Client: The target is a Rieske domain-containing protein from Bacteroidota.

Target sequence: MYNKLTYHLIILFFPVFLTGCYDNYISSIPDYPVRLQLNLTSTYPTFRDNPNTFLIFDKPVQATDRVGYGGVLVYVGFDGNYYAFDLACPYEAKQNVKVTPNELGQVVCETCGSIYDISYGIGNPVKGPSKEILKRYKTSLQGDILYISN

Starting minibinder sequence: SFIDMLREELKENPNEETAIAVILLAKQYIGVIMRLVKKYKKEGKDKRKLRMYQKELRKSLKAVAEMKETYFELQ

Predicted starting complex, target first:
């Protein structure tokens, strides 16, 4: 009655599901608070609705700002959505080793050579030694204000 | 189709400058298709057109992946 093939399929699928490299991994980037509020009409009108553009927040501008571990990259994807990532390279995992955007919807770590695709808001590694996605933060546009938080 | 034209351009001109140009145009095209998919999903009116754009999206994402591979080989 017990089917060994069914057991092997469940066991193989179950460990992959539980280890879920993309679902249950612990980020190499520490959980520092993130809180930014951006007025996209008055302060950042050229960023609003402008695909493949970005803003960098590596220091608080307002007293209430929290910029995570390495700082926050705020990005308009090619799909027109707003995304936010920590600037720290997940491979180097150091507060001062930051990724830099290029013209192709990617960010590059000059220290390790890892390249991450941010074009549609995932931040997955595409070249170099890193196997970890960028640390992502929530974005919410409410009227004129883009809220970024964790 | 537009994405097929971009693939062919890179095949005919396999250099770094062409690869950058076709990848940027393809990513912009995909962005437009993603907005159309979102629109037709939300409206729920024309399921045939929704499926058409979803198919074009999958085709275009695969094309960009191939273009990126060519770009990395040119490095």
């Amino acid at each position: 009655m017990y089917n060994k093939l069914t057991y092997h399929l469940i066991i193989l699928f179950f460990p992959v599901f539980l280890t879920g490299c993309y679902d249950n991994y612990i980020s190499s980037i520490p959980d520092y608070p993130v809180r930014l509020q951006l007025n996209l009409t008055s302060t950042y009108p050229t960023f609003r609705d402008n695909p493949n553009t970005f803003l960098i927040f590596d220091k608080p501008v307002q007293a209430t700002d929290r910029v995570g571990y390495g700082g926050v990259l705020v990005y308009v994807g090619f799909d027109g959505n707003y995304y936010a990532f920590d600037l720290a390279c997940p491979y180097e995992a150091k507060q001062n080793v930051k990724v830099t955007p290029n013209e192709l919807g990617q960010v590059v770590c000059e220290t390790c050579g890892s390249i991450y695709d941010i074009s549609y808001g995932i931040g997955n590694p595409v070249k170099g030694p890193s196997k970890e996605i960028l640390k992502r933060y929530k974005t919410s546009l409410q009227g004129d204000i883009l809220y970024i938080s964790n | 189709s537009f994405i097929d034209m971009l693939r062919e351009e890179l095949k005919e001109n396999p250099n770094e400058e062409t690869a950058i140009a076709v990848i940027l145009l393809a990513k912009q095209y995909i962005g437009v298709i993603m907005r159309l998919v979102k629109k037709y999903k939300k409206e729920g009116k024309d399921k045939r057109k929704l499926r058409m754009y979803q198919k074009e999206l999958r085709k275009s994402l695969k094309a960009v992946a191939e273009m990126k591979e060519t770009y990395f080989e040119l490095q």

Consultant: All structures and binding changes here are computational predictions, not measurements.

Client: What does M to K at position 34 do? In the binder's second helix, M34 rests against the target's Y120.

Consultant: Predicted binding is much weaker, and no reliable pose emerges. A charged lysine is probably a poor substitute for nonpolar methionine against that aromatic ring.

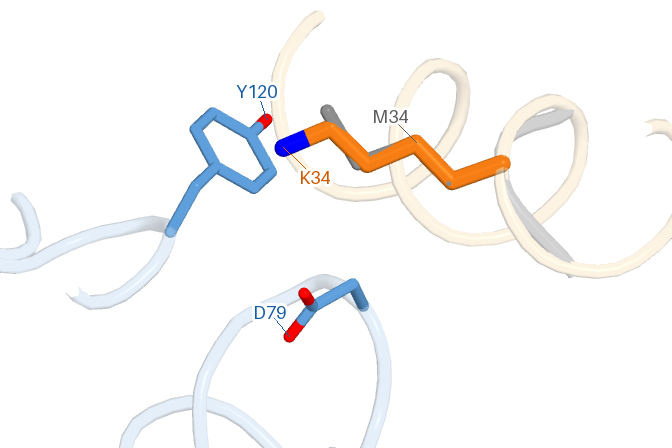
M to K at position 34, overlaid on the earlier pose near target D79 and Y120, with the old side chain gray, the new orange and target residues blue. Here and below, any dashes link polar atoms that lie close in one sampled model; the text goes by what most predictions agree on, which may be fewer bonds.

Client: And I to E at position 20? This second-helix isoleucine touches the target's L104.

Consultant: Predicted affinity is essentially unchanged, so the starting design remains the current lead. E20 still meets L104 in a shifted pose. Binder R35 gains a hydrogen bond to the target's F78 backbone, and binder Q75 to target K127, while binder L24 loses contact with L104. These changes may offset each other.

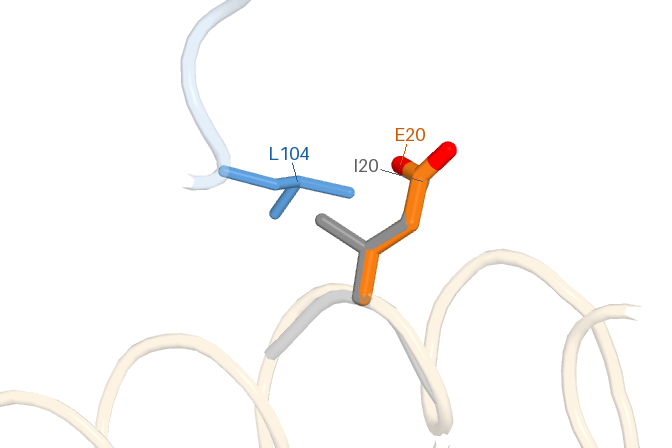
I to E at position 20 beside target L104, with the old binder overlaid on the new pose.

Client: What about K to G at position 27? From the second helix, K27 contacts target F78 and S119, forms a salt bridge with D117, and hydrogen-bonds to S119 and the L104 backbone. Its own backbone bonds to target Y120.

Consultant: This variant scores below the current lead and cannot be placed confidently. Glycine removes the side chain behind most of those contacts and may also loosen the helix.

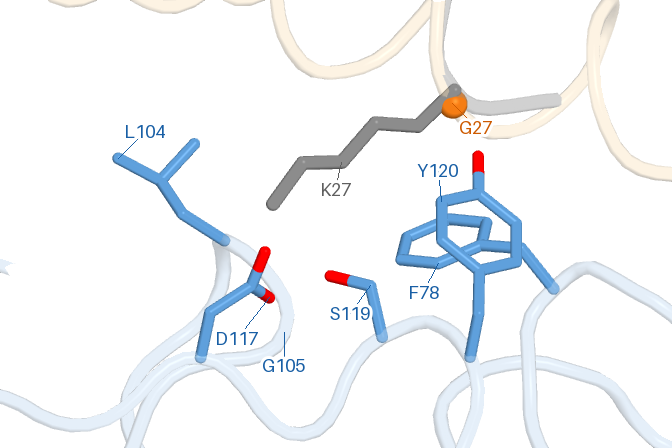
K to G at position 27, overlaid on the earlier pose near target F78, L104, D117 and S119.

Client: How does K to R at position 27 fare, replacing that same partner of target D117?

Consultant: Predicted affinity decreases sharply, with no dependable pose. Positive charge alone seems insufficient; arginine's broader tip may not fit where lysine's amine does.

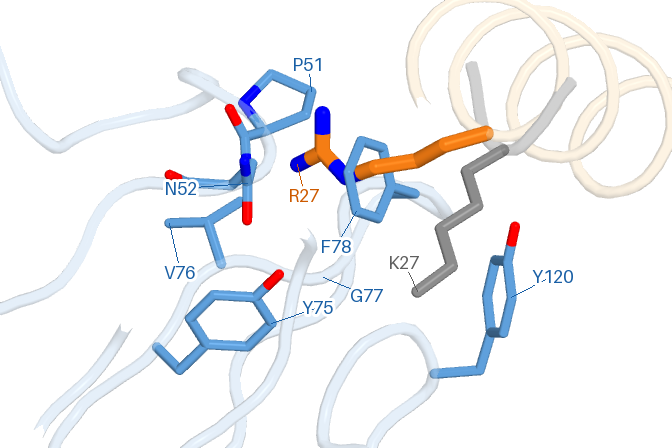
K to R at position 27, overlaid on the earlier pose near target P51, F78 and Y120.

Client: And G to I at position 31? This second-helix glycine only grazes target F78, D79 and Y120.

Consultant: The mutation is predicted to destabilize the complex greatly, leaving the binder's placement uncertain. The helix probably approaches the target too closely here to admit a branched side chain.

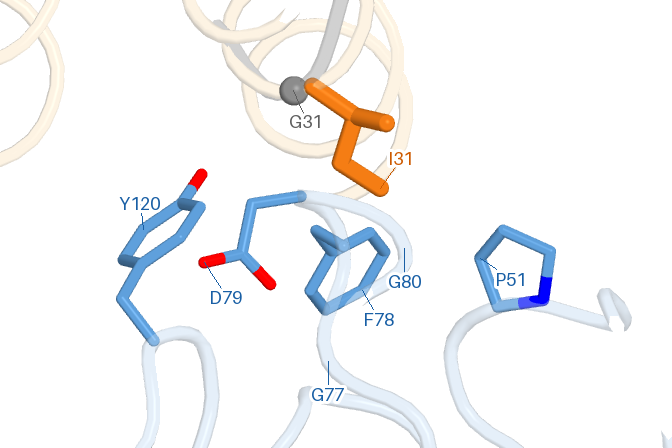
G to I at position 31, overlaid on the earlier pose near target F78, D79 and Y120.

Client: What about K to F at position 27, where lysine bonds to target D117 and S119?

Consultant: It scores about level with the current lead and is not kept. The binder adopts a different pose, in which F27 has no consistent target contact. That suggests another way of docking, rather than phenylalanine doing lysine's job.

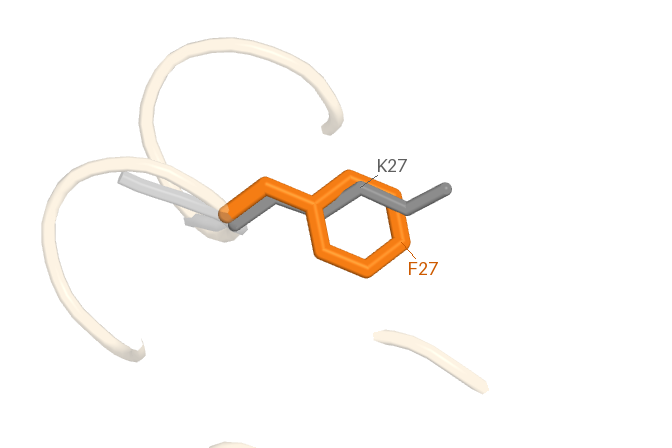
K to F at position 27, with the old binder overlaid on the new pose and no target residue close enough to draw.

Client: In the third helix, F72 lies against the target's K127. What comes of F to Y at position 72?

Consultant: Predicted binding is stronger, and this variant becomes the current lead. The pose shifts, with Y72 keeping the K127 contact and hydrogen-bonding to target Q106. The added hydroxyl likely helps by reaching a polar partner while the ring preserves the packing.

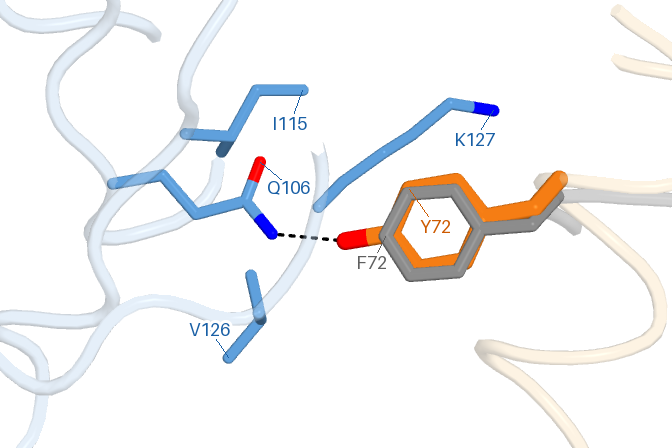
F to Y at position 72, with target Q106, I115, V126 and K127.

Client: And Q to M at position 28? This second-helix glutamine leans on the target's F78.

Consultant: The mutation is expected to enhance affinity, and it joins Y72 in the current lead. M28 touches target P51 as well as F78. A flexible, nonpolar chain plausibly suits those rings better than a polar amide does.

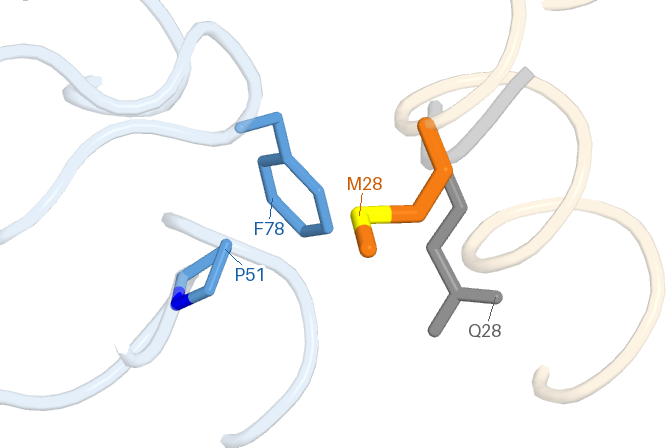
Q to M at position 28, with target P51 and F78.

Client: What of L to I at position 24, a helical turn earlier? L24 sits against target F78 and L104.

Consultant: Predicted affinity increases, so I24 is carried forward too. Yet it only brushes target F78, E103 and L104, and the contacts do not explain the gain.

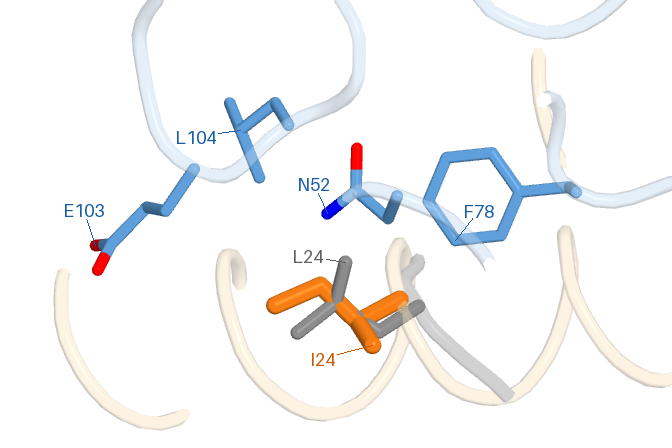
L to I at position 24, with target N52, F78, E103 and L104.

Client: How about M to E at position 34, where methionine still meets the target's Y120?

Consultant: The variant scores far below the current lead and has no trustworthy pose. Both charges have now fared badly here, which suggests that Y120 favors a nonpolar neighbor.

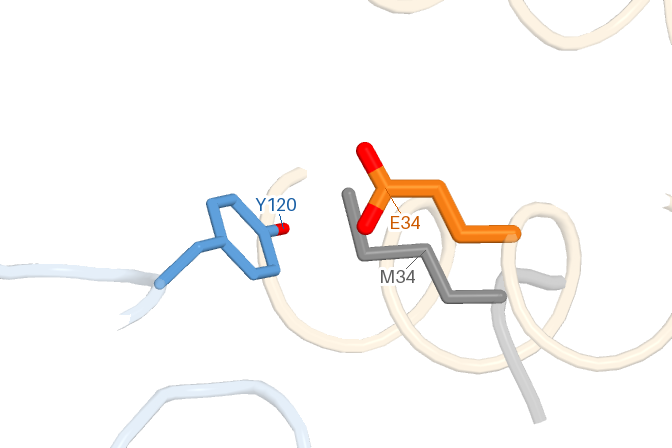
M to E at position 34, with target Y120.

Client: And R to K at position 35? In the current lead, this second-helix arginine hydrogen-bonds to the backbone of target D79.

Consultant: Predicted binding is about the same, so R35 stays. Lysine makes the same backbone bond, and either long, positively charged donor appears adequate.

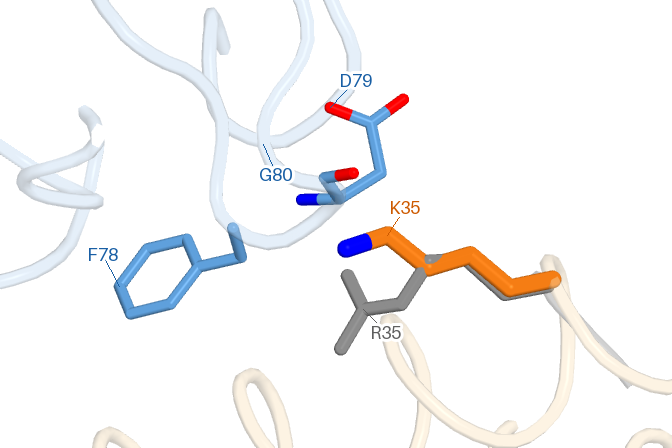
R to K at position 35, with target F78, D79 and G80.

Client: What does M to V at position 28 do? M28 spans target P51 and F78.

Consultant: It is expected to reduce affinity substantially. V28 keeps F78 but loses P51, which glutamine also missed. Reaching P51 therefore seems important, though valine's lower preference for helices may contribute.

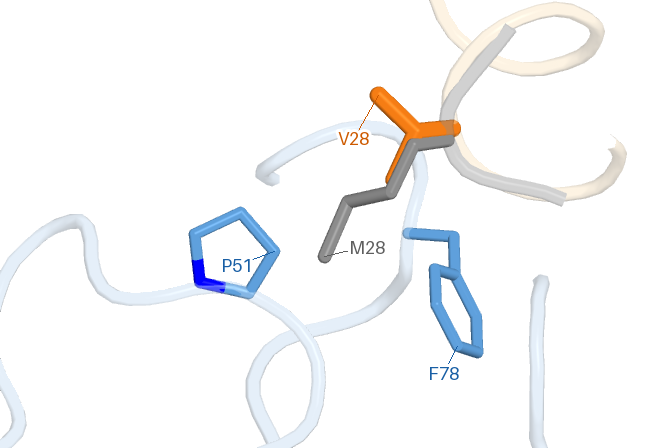
M to V at position 28, with target P51 and F78.

Client: And K to I at position 27? Lysine still has its polar links to target D117, S119 and the L104 backbone.

Consultant: Predicted binding is far weaker, and the pose is unresolved. Isoleucine's side chain cannot make those bonds, which probably anchor this docking arrangement. Phenylalanine, the only replacement to hold level, does so in a different pose.

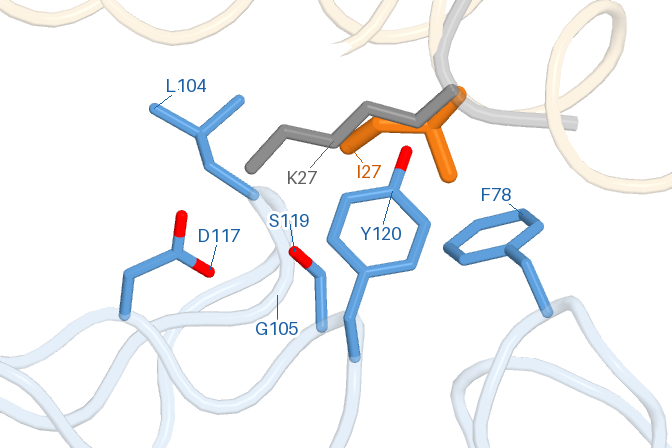
K to I at position 27, with target F78, L104, D117 and S119.

Client: What about I to V at position 20? I20 now contacts target E103 and L104.

Consultant: Predicted affinity holds roughly steady, and the current lead keeps I20. Valine retains both contacts, so isoleucine's extra carbon apparently adds little.

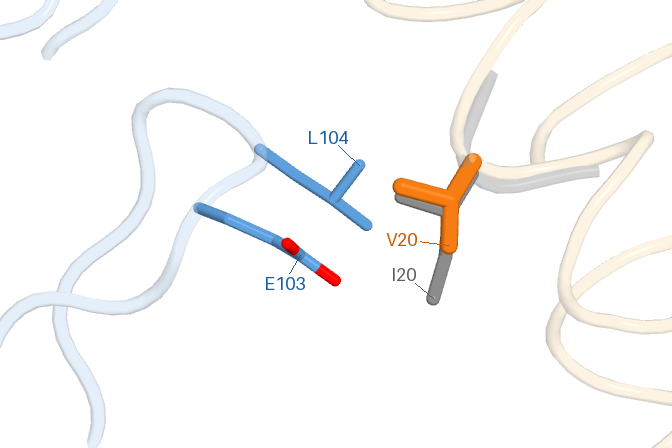
I to V at position 20, with target E103 and L104.

Client: And I to R at position 30? This second-helix isoleucine nestles against the target's Y120.

Consultant: The mutation is predicted to destabilize the complex severely, and no convincing pose appears. As at binder position 34, a charged group likely disrupts nonpolar packing around Y120, and arginine's length may add crowding.

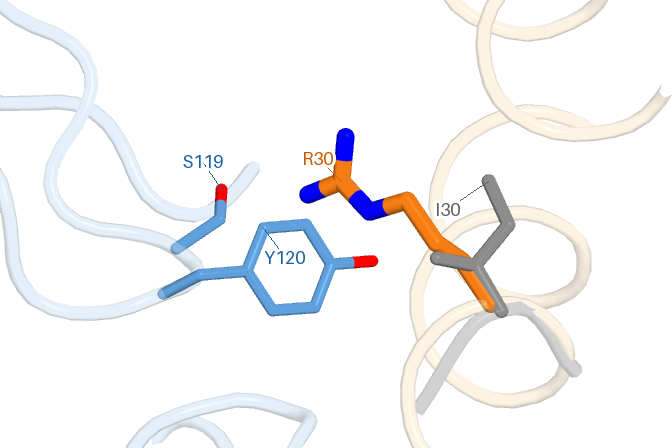
I to R at position 30, overlaid on the earlier pose near target S119 and Y120.

Client: What does K to E at position 68 do? This third-helix lysine forms a salt bridge with target D117 in the starting design, but now only skims D117 and Q106.

Consultant: The variant scores above the current lead and replaces it. E68 hydrogen-bonds to target Q106, and binder Y72 gains contact with target I115, while binder K27 loses its backbone bond to target Y120. With the salt bridge already gone, lysine was probably contributing little, whereas glutamate can accept a bond from the Q106 amide.

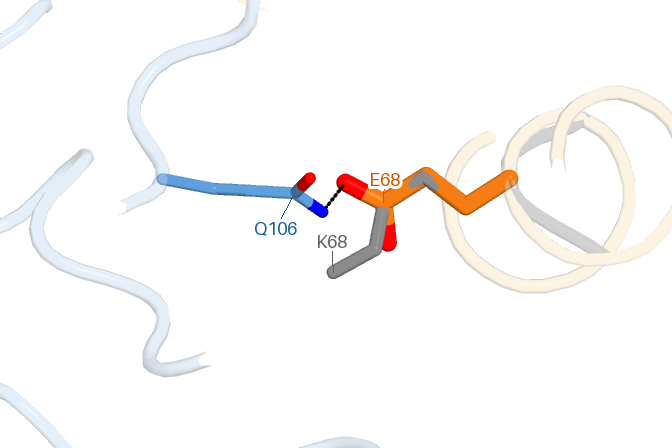
K to E at position 68 beside target Q106, with the old binder overlaid on the new pose.

Client: Which design comes out best overall?

Consultant: The one combining L to I at position 24, Q to M at position 28, K to E at position 68 and F to Y at position 72. Its predicted binding is much stronger than the starting design's, and its interface is modelled with confidence.

Final sequence: SFIDMLREELKENPNEETAIAVIILAKMYIGVIMRLVKKYKKEGKDKRKLRMYQKELRKSLKAVAEMEETYYELQ

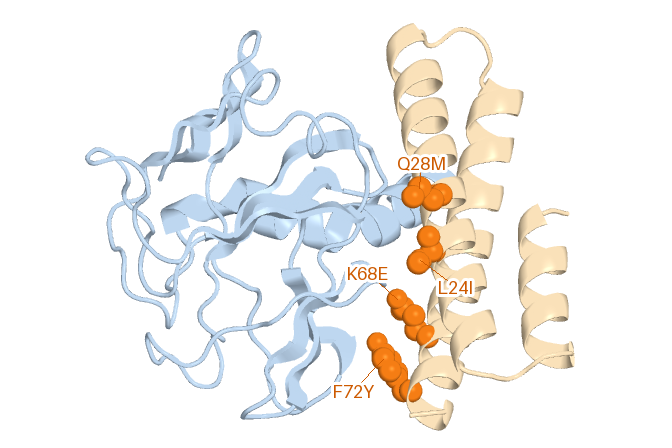
The whole final complex, with the target pale blue, the binder pale orange and side chains that differ from the start as orange spheres.

Client: So what does this target want from a binder?

Consultant: On the binder's second helix, the predictions favor lysine at 27, bonding to target D117, S119 and the L104 backbone, with nonpolar residues around it. Binder I30 and M34 cover target Y120, and a long methionine at 28 reaches target P51 and F78. Binder I20 and I23, with Y71 from the third helix, meet target L104. Isoleucine is preferred to leucine at 24 for unclear reasons, while position 20 tolerates valine or glutamate, and 35 takes arginine or lysine.

On the third helix, they favor hydrogen-bond partners for target Q106: glutamate at 68 and tyrosine at 72, which also lies against target I115 and K127. Binder E69 forms a salt bridge with K127, though no variant probes it.

They argue against charged residues at 30 or 34, bulk in place of glycine at 31, short, branched valine at 28, and replacing lysine at 27, even with arginine.